# Fitting an antibody to a zinc ribbon domain

How does an antibody grip a surface where acidic side chains, lysines and tyrosines lie side by side? Charged groups give up water when an interface forms and need partners in return, while aromatic rings offer surfaces to cover. This is the problem posed by our target, a viral late gene transcription factor 3 zinc ribbon domain-containing protein from an unclassified Lysinibacillus. Every structure and change in binding described here is computed, not measured.

Target sequence, possibly one domain of the protein: MKISEAYGKVIIDGFEFYGQLEENKFCSQCKSNLVYYEKFDTYFCPKCNSWTESKCSDSHCKYCPNRPEYPLPLK

Starting antibody Fv: VH: EVQLVESGGGLVQPGGSLRLSCAASGFTLSSYKMHWVRQAPGKGLEWVASIRHKSNRIYYADSVKGRFTISADTSKNTAYLQMNSLRAEDTAVYYCARESDDPDSTAMEYWGQGTLVTVSS VL: DIQMTQSPSSLSASVGDRVTITCRASQSIDIAEAWYQQKPGKAPKLLIYSASTLDSGVPSRFSGSRSGTDFTLTISSLQPEDFATYYCQQDIAFLATFGQGTKVEIK

This is the structural model for those sequences.
Amino acid sequence: MKISEAYGKVIIDGFEFYGQLEENKFCSQCKSNLVYYEKFDTYFCPKCNSWTESKCSDSHCKYCPNRPEYPLPLK
Amino acid sequence: EVQLVESGGGLVQPGGSLRLSCAASGFTLSSYKMHWVRQAPGKGLEWVASIRHKSNRIYYADSVKGRFTISADTSKNTAYLQMNSLRAEDTAVYYCARESDDPDSTAMEYWGQGTLVTVSS
Amino acid sequence: DIQMTQSPSSLSASVGDRVTITCRASQSIDIAEAWYQQKPGKAPKLLIYSASTLDSGVPSRFSGSRSGTDFTLTISSLQPEDFATYYCQQDIAFLATFGQGTKVEIK
């Protein structure tokens, strides 16, 4: 898994999105550094391919209704 | 209906402090990126600060970093701008703004009426 | 450190004229660019976001385009209510930067 960051973009195995690598936030499962995903305003673990928080119950929230089940593409 | 109402502006001496409020209605403030933008008399728009409360992500323009603090109180659905060590060049109308509903844009779709801050001896 | 250089700083035009305002980003911002209209004593109003997407309720005479780091706002036929100051803005990840503004005045 290749992870890089430049100019407010994160690139993970060629997949690009706006975000930031976190140096001081860690996955509770595998202890990998978390990644901020700006479009969904939340953090995920790139190794587990899982969000750190459940979707909020607010149906009017900009971020949660369109958030995919997995942050990174499968395959 | 989305509404933003700024308050707390006024006259203050250089070196002083002031706290601005942005009361939001029609949406949950913590679910959107909020901005403060200022405009000095006769001048253009200058972005000041932004907050995404839910993720606790906060950003400042270099001109205010270390002097201004943006925050939010979810129980009051209100954003704040704490302004310390004020200077004459901070004199401006201060607007709060909310990002677009479009999930791919943070452009400032909703604006308040503005509140005037005057920093003068 | 992204700068948005807007031109012209002002222009005079008549009702019905085609008006073009240009904004240049100091580095690539992809399509993360917006345009605002502001009338005296009023808050800015969003016109265009993502370089070319019209905000809801904005008249179709407004359009935005991009060529590399150059962004253009066009008003195809100027109306009396379009005399205002226009600002471009970059909104790439985390930061916002406005251009200096273009005042569109009655000729």
């Amino acid at each position: 898994m290749k992870i890089s960051e430049a100019y407010g973009k994160v690139i993970i195995d060629g997949f690009e999105f706006y975000g930031q690598l976190e140096e001081n936030k860690f996955c509770s499962q595998c202890k990998s550094n978390l990644v901020y995903y700006e479009k969904f305003d939340t953090y995920f673990c790139p190794k587990c391919n899982s969000w750190t928080e459940s979707k909020c119950s607010d149906s009017h929230c900009k971020y949660c209704p369109n958030r995919p089940e997995y942050p990174l593409p499968l395959k | 209906e989305v509404q933003l109402v700024e308050s707390g502006g006024g006259l203050v001496q250089p070196g002083g402090s002031l706290r601005l409020s942005c009361a939001a209605s029609g949406f949950t403030l913590s679910s959107y990126k909020m901005h403060w933008v200022r405009q000095a008399p006769g001048k253009g728009l200058e972005w000041v600060a932004s907050i995404r409360h839910k993720s606790n992500r906060i950003y400042y323009a270099d001109s205010v970093k270390g002097r201004f603090t943006i925050s939010a109180d979810t129980s009051k659905n209100t954003a704040y701008l704490q302004m310390n060590s004020l200077r004459a060049e901070d004199t401006a109308v201060y607007y709060c703004a909310r990002e677009s509903d479009d999930p791919d844009s943070t452009a400032m779709e909703y604006w308040g009426q503005g509140t005037l801050v005057t920093v003068s001896s | 450190d992204i700068q948005m250089t807007q031109s012209p700083s002002s222009l005079s035009a008549s009702v019905g004229d085609r008006v073009t305002i240009t904004c240049r980003a100091s580095q690539s911002i992809d399509i993360a660019e917006a345009w605002y209209q502001q009338k005296p004593g009023k808050a800015p109003k969003l016109l265009i976001y993502s370089a070319s997407t019209l905000d809801s309720g904005v008249p179709s005479r407004f359009s935005g385009s991009r060529s590399g780091t150059d962004f253009t706002l066009t008003i195809s036929s100027l109306q009396p209510e379009d005399f205002a100051t226009y600002y471009c803005q970059q909104d790439i990840a985390f930061l916002a930067t406005f251009g200096q503004g273009t005042k569109v005045e009655i000729k």

Binder residues are marked HC (heavy chain) or LC (light chain), and unmarked residues are the target's. Numbering runs sequentially along each chain. Each variant is built on and compared with the template, the best design so far.

At the start, CDR-H3 surrounds Lys62 on a target loop, CDR-H2 meets strand residues including Gln20, Tyr36, Asp41 and Tyr43, and CDR-L3 lies against Tyr18 and its neighbours.

## The Lys62 loop and the Tyr18 patch

Q: What does an extra methyl group do in CDR-H3, with HC S100T?

A: Predicted binding is about the same, so the starting design remains the template. Serine and threonine both hydrogen-bond to Lys62 through their backbone, which probably makes the side chain a minor matter.

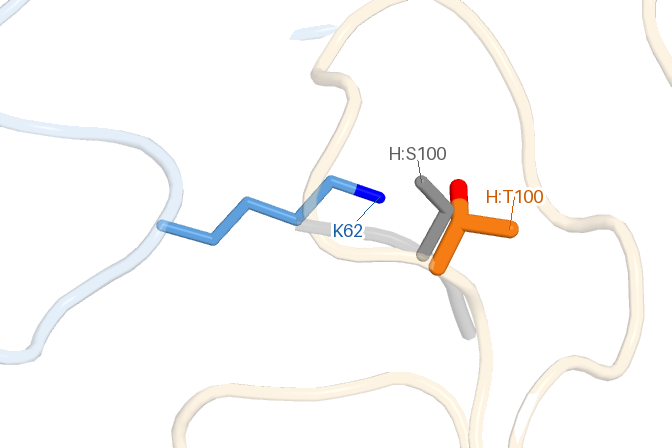
HC S100T beside Lys62, with the old side chain gray, the new one orange and the target blue. Dashes in these pictures mark polar contacts in a single prediction; the text counts only contacts that most of the models share.

Q: What about introducing acids, HC Y32E in CDR-H1 and HC S100D?

A: Predicted stability hardly moves, and neither is kept. HC Glu32 trades the tyrosine's packing against Lys62 for a salt bridge, while HC Asp100 retains the backbone bond. HC Arg52 loses its salt bridge to Asp41 and hydrogen bond to Tyr63, so gains and losses may cancel.

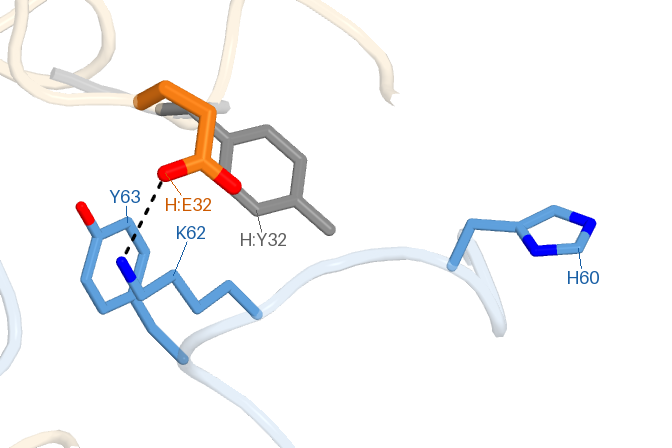
HC Y32E with target His60, Lys62 and Tyr63.

Q: How does HC Y32H fare alongside LC A93P in CDR-L3?

A: The pair is predicted to stabilize the complex and becomes the template. LC Ala93 only grazes Gly8 and Tyr18, whereas proline rests against Tyr18 and Glu38 and may also stiffen the loop. HC His32 touches Lys62 more lightly than tyrosine does, and HC Tyr59 gains a hydrogen bond to Gln20. Because the mutations arrive together, neither can claim the gain alone.

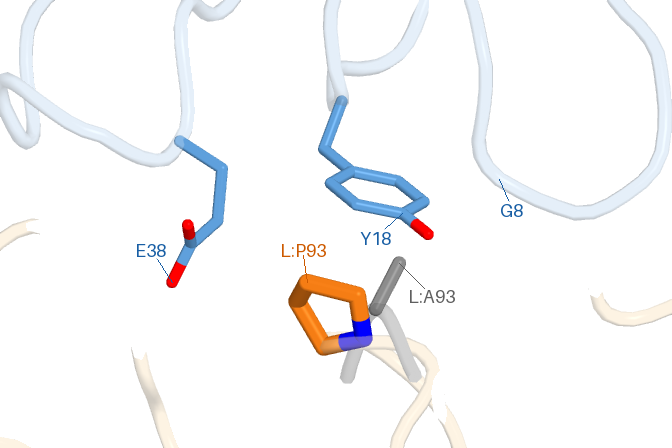
LC A93P with target Gly8, Tyr18 and Glu38.

## The strand surface and its borders

Q: What happens when a ring replaces a charge in CDR-H2, with HC R57Y?

A: Predicted binding is weaker, and the template stands. HC Arg57 hydrogen-bonds to Gln20 and Tyr43, forms a salt bridge with Glu22 and lies against Tyr36. Tyrosine preserves only the Tyr36 packing. This patch seems to need the reach, positive charge and hydrogen-bond donors that arginine combines.

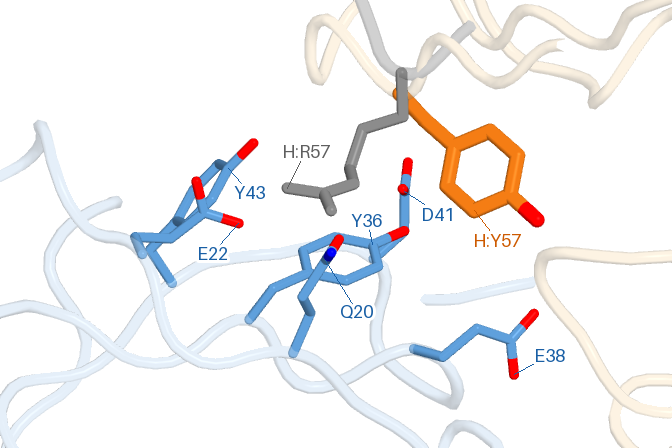
HC R57Y with target Gln20, Glu22, Tyr36 and Tyr43.

Q: Suppose we enlarge two serines, with HC S55R in CDR-H2 and HC S105T in CDR-H3?

A: The complex is predicted to be about as stable, so the template is unchanged. HC Ser55 hydrogen-bonds to Asp41; arginine lies along Asp41 and Thr42, bonds to both and forms a salt bridge with Glu53. HC Thr105 keeps the backbone bond to Lys62. The additions may be offset by HC Arg52 losing its hydrogen bonds to Tyr36 and the Glu38 backbone.

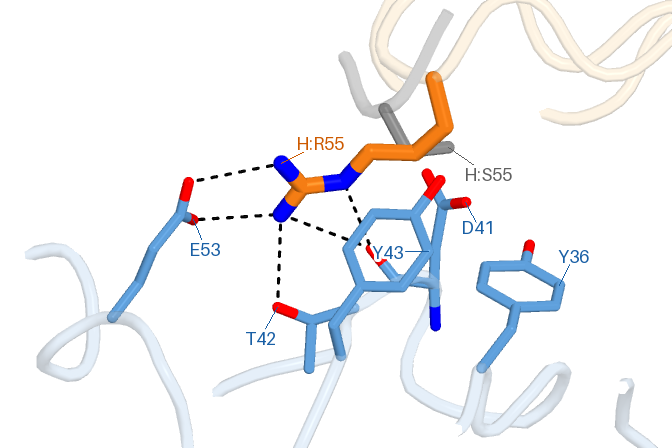
HC S55R with target Asp41, Thr42, Tyr43 and Glu53.

Q: What comes of more bulk in CDR-H1 and CDR-L1, with HC S30L and LC A32Y?

A: There is no clear change in predicted binding, and both are set aside. LC Tyr32 turns a glancing contact with Tyr18 into real packing, while HC Leu30 just reaches Tyr63. LC Gln27 loses its contact with Tyr7, perhaps evening the balance.

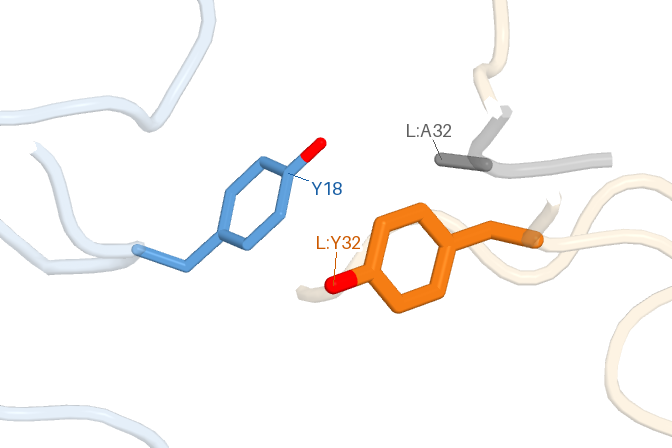
LC A32Y beside target Tyr18.

Q: How does HC R57Y behave when paired with HC T106V in CDR-H3?

A: This variant is predicted to destabilize the complex and is dropped. The polar links to Gln20, Glu22 and Tyr43 vanish again. HC Val106, like the threonine, merely skims the target near Glu38 and apparently offers little compensation.

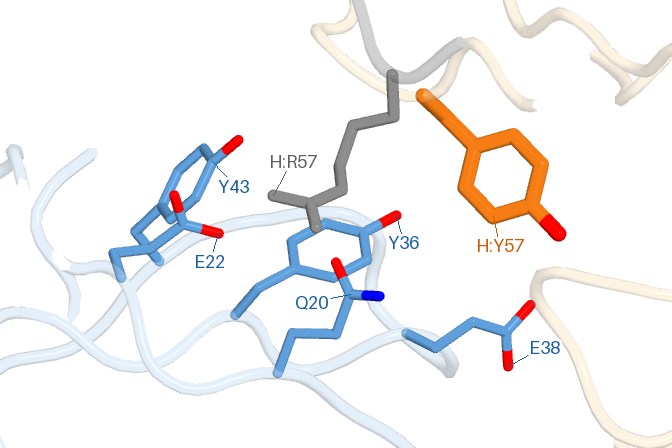
HC R57Y with target Gln20, Glu22, Tyr36, Glu38 and Tyr43.

Q: What if CDR-H2 takes HC R57E and HC Y59S?

A: Predicted binding is much weaker, so we keep the template. HC Glu57 still lies against Tyr36 but places a negative charge near Glu22, where arginine makes a salt bridge. HC Ser59 gives up the tyrosine's packing and hydrogen bond with Gln20. Repulsion on top of lost contacts plausibly explains the size of the drop.

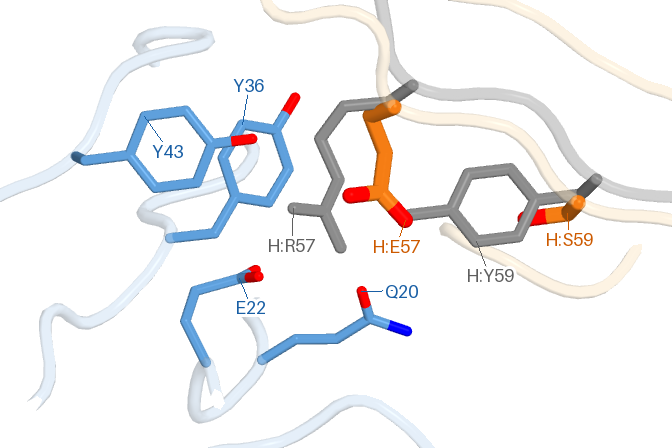
HC R57E and HC Y59S with target Gln20, Glu22, Tyr36 and Tyr43.

Q: And if hydrocarbons replace charges, through HC R57I and, in CDR-L1, LC D30L?

A: Together they are predicted to destabilize the complex, and neither goes forward. Isoleucine covers Tyr36, but its side chain cannot bond to Gln20, Glu22 or Tyr43, and HC Tyr59 also loses its hydrogen bond to Gln20. LC Leu30 forfeits only a faint contact with Lys9, making the missing arginine the likelier cause.

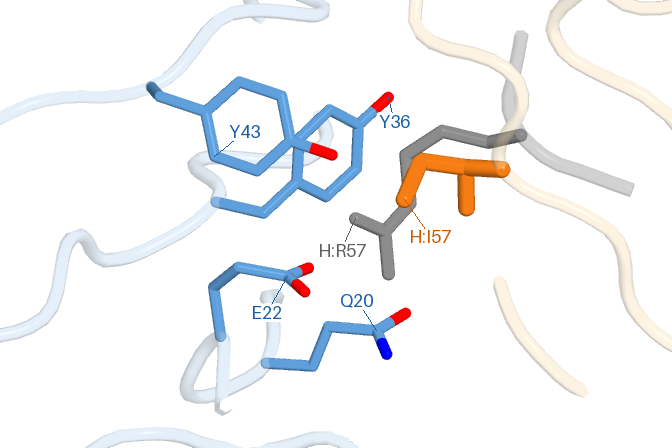
HC R57I with target Gln20, Glu22, Tyr36 and Tyr43.

## Around Lys62, Glu38 and Asp41

Q: Does removing an acid from CDR-H3, with HC D102L, matter?

A: Predicted binding stays level, and the template keeps its aspartate. Leucine makes the same backbone hydrogen bond to Lys62, suggesting that the main chain does the work here. HC Lys33 and HC Arg52 lose some contacts with Glu38, at no evident cost.

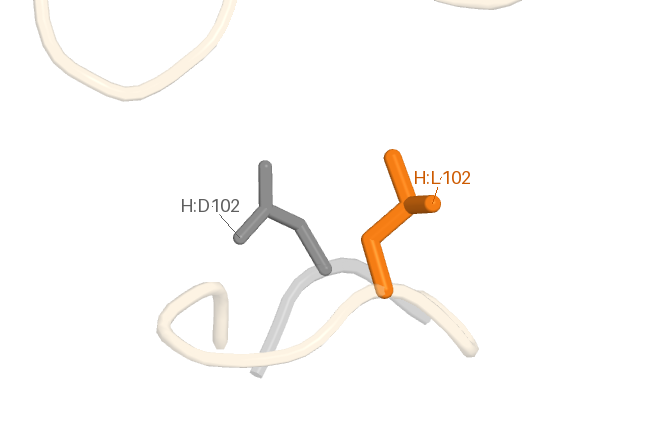
Close-up of HC D102L.

Q: What follows from exchanging basic residues in CDR-H2, with HC R52K and HC K54R?

A: Predicted binding is stronger, and both mutations enter the template. HC Arg52 pairs with Glu38 but sits near the positive Lys62. Lysine keeps that salt bridge, adds another with Asp41 and avoids the like-charge encounter, though it gives up a hydrogen bond to Tyr63. HC position 54 only brushes the target before and after. Better charge matching at HC position 52 is a reasonable explanation, but no variant isolates it.

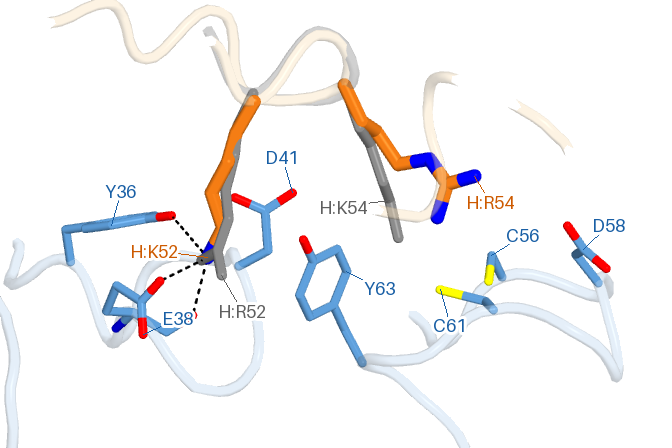
HC R52K and HC K54R with target Tyr36, Glu38, Asp41, Cys56 and Tyr63.

## Across the heavy-chain loops and CDR-L3

Q: How do the neutral polar side chains of HC R57T and HC S100N fare?

A: They are predicted to destabilize the complex and are not retained. HC Thr57 hydrogen-bonds to Tyr36 but abandons Gln20, Glu22 and Tyr43, while HC Lys52 loses its bonds to Tyr36 and Asp41. HC Asn100 preserves the backbone bond to Lys62, so the damage probably lies in CDR-H2.

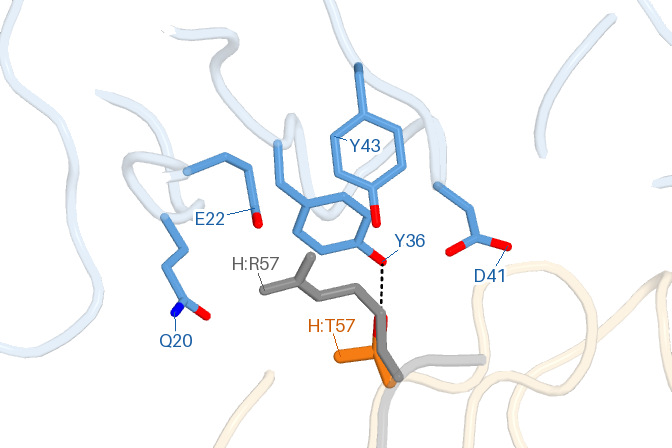
HC R57T with target Gln20, Glu22, Tyr36, Asp41 and Tyr43.

Q: What about HC S31M in CDR-H1 together with HC R54T?

A: The result is weaker predicted binding, leaving the template in place. Methionine settles against Cys61, which serine only grazes. However, HC Thr54 lacks the arginine's light contacts with Cys56 and Cys61, and HC His32 loses packing against Lys62. These small shifts do not clearly explain the outcome.

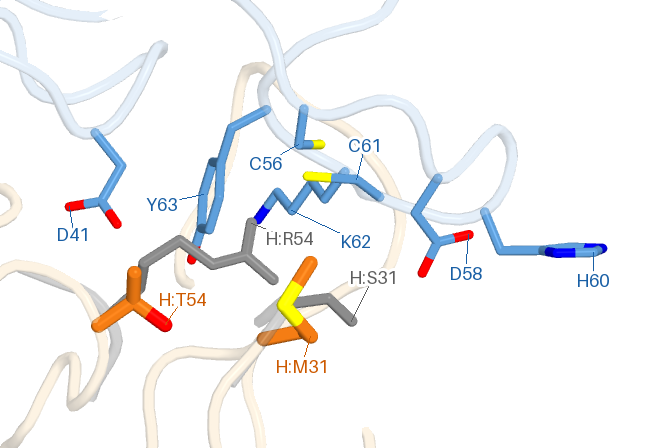
HC S31M and HC R54T with target Asp41, Cys56, Cys61 and Lys62.

Q: Where do HC Y59R and LC P93L lead?

A: They lead to weaker predicted binding, and both are discarded. HC Arg59 fails to reproduce the tyrosine's hydrogen bond to Gln20. LC Leu93 keeps Glu38 but exchanges Tyr18 for Gly8 and Gly19, while LC Phe94 loses its packing against Gly8. Either mutation could be responsible.

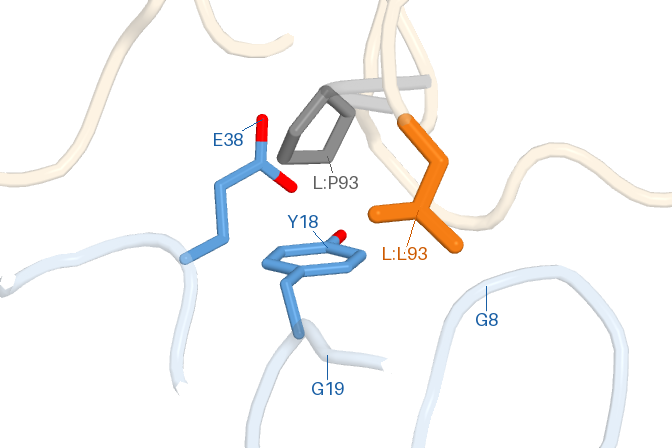
LC P93L with target Gly8, Tyr18, Gly19 and Glu38.

Q: What does HC D101S do in CDR-H3?

A: It leaves predicted stability essentially unchanged and is not adopted. Both aspartate and serine make only marginal contact with Lys62, so this charge appears to contribute little despite the lysine nearby.

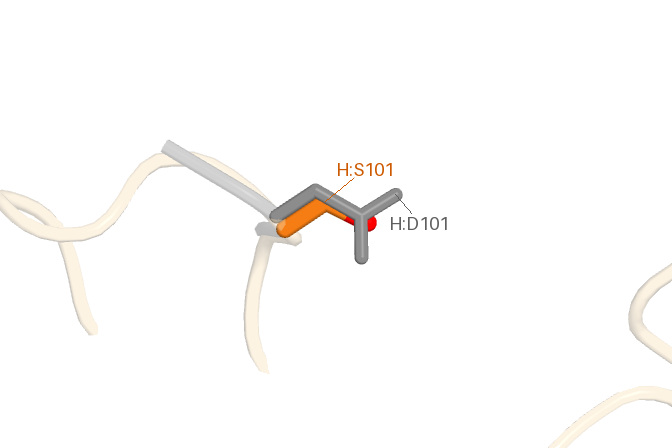
Close-up of HC D101S.

Q: Suppose we combine HC S30N with HC R57S?

A: The combination is predicted to destabilize the complex, and the template holds. HC position 30 remains at the fringe of Tyr63, while HC Ser57 loses the arginine's polar network and even its Tyr36 packing. HC Arg54 takes over the Asp41 salt bridge from HC Lys52, which apparently cannot make up the difference.

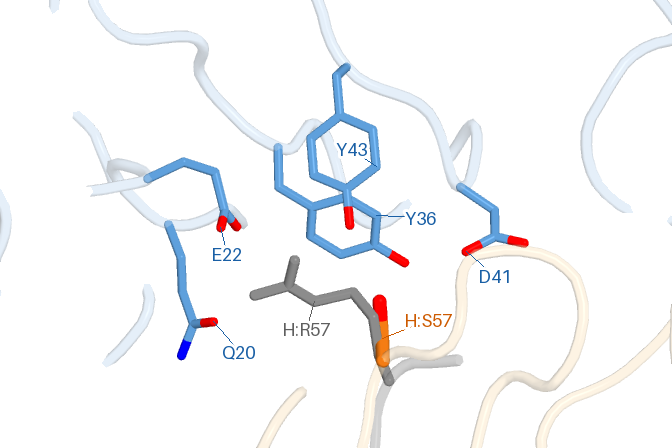
HC R57S with target Gln20, Glu22, Tyr36, Asp41 and Tyr43.

Q: What if CDR-H2 gives up a tyrosine and CDR-H3 receives one, through HC Y59V and HC P103Y?

A: Predicted binding is weaker, so neither is carried forward. HC Tyr103 lies against Lys62 and Asn66 and hydrogen-bonds to the latter, where proline scarcely makes contact. HC Val59, however, loses hold of Gln20. That loss may outweigh the gains, or removing proline may loosen CDR-H3.

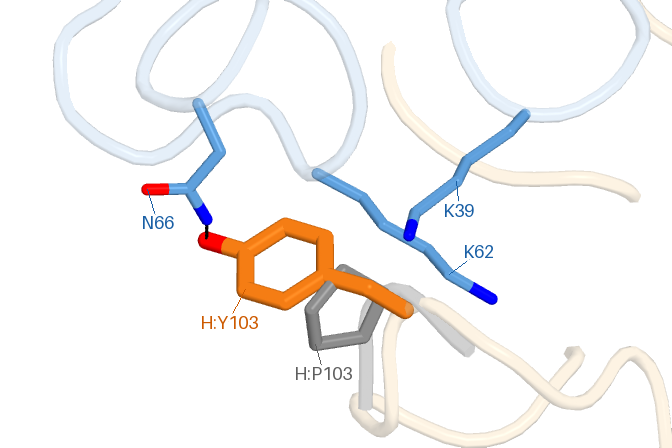
HC P103Y with target Lys39, Lys62 and Asn66.

Q: How does an aromatic ring fare in place of serine, with HC S55F?

A: It is predicted to stabilize the complex greatly, and this variant becomes the template. The serine's hydrogen bond to Asp41 gives way to packing across Asp41, Thr42, Tyr43 and Glu53. Next door, HC Arg54 gains contact with Cys56 and a hydrogen bond to the backbone of target Ser54. The improvement survives the loss of salt bridges from HC Lys52 to Asp41 and LC Asp30 to Lys9. Since the variant with HC Arg55 brings no gain, a flat nonpolar surface reaching Tyr43 may matter more than size alone.

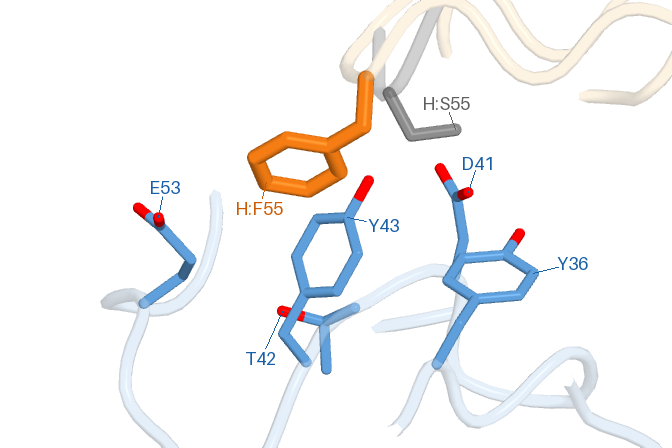
HC S55F with target Tyr36, Asp41, Thr42, Tyr43 and Glu53.

## The whole interface

The best design carries HC Y32H, HC R52K, HC K54R, HC S55F and LC A93P. Its predicted binding is much stronger than that of the starting antibody, and its interface is modelled with confidence.

Final sequence: VH: EVQLVESGGGLVQPGGSLRLSCAASGFTLSSHKMHWVRQAPGKGLEWVASIKHRFNRIYYADSVKGRFTISADTSKNTAYLQMNSLRAEDTAVYYCARESDDPDSTAMEYWGQGTLVTVSS VL: DIQMTQSPSSLSASVGDRVTITCRASQSIDIAEAWYQQKPGKAPKLLIYSASTLDSGVPSRFSGSRSGTDFTLTISSLQPEDFATYYCQQDIPFLATFGQGTKVEIK

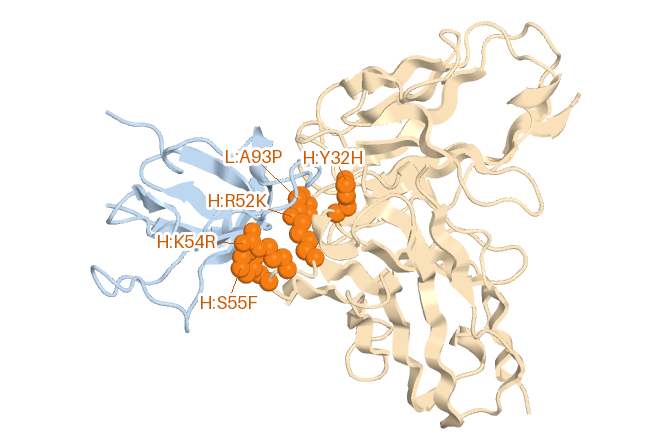
The final complex, with the target pale blue, the binder pale orange and side chains that differ from the start as orange spheres.

What, then, does this target want? In CDR-H2, the predictions favor phenylalanine at HC position 55, spread over Asp41, Thr42, Tyr43 and Glu53, and arginine at HC position 57, linking Gln20, Glu22 and Tyr43. Single mutations support both choices. They also favor HC Lys52 near Glu38 together with HC Arg54, HC Tyr59 against Gln20, and LC Pro93 against Tyr18 together with HC His32, although that evidence comes from paired mutations.

Around Lys62, the models rely on the charge of HC Glu99 and on backbone hydrogen bonds from HC positions 100, 102 and 105, which appear tolerant of the side chains tried. LC Phe94 supplies broad aromatic packing, though neither it nor HC Glu99 is tested by mutation.

The predictions argue against replacing HC Arg57, above all with an acid facing Glu22, and against giving up the bond from HC Tyr59 to Gln20. They favor preserving that polar network and laying an aromatic ring beside it.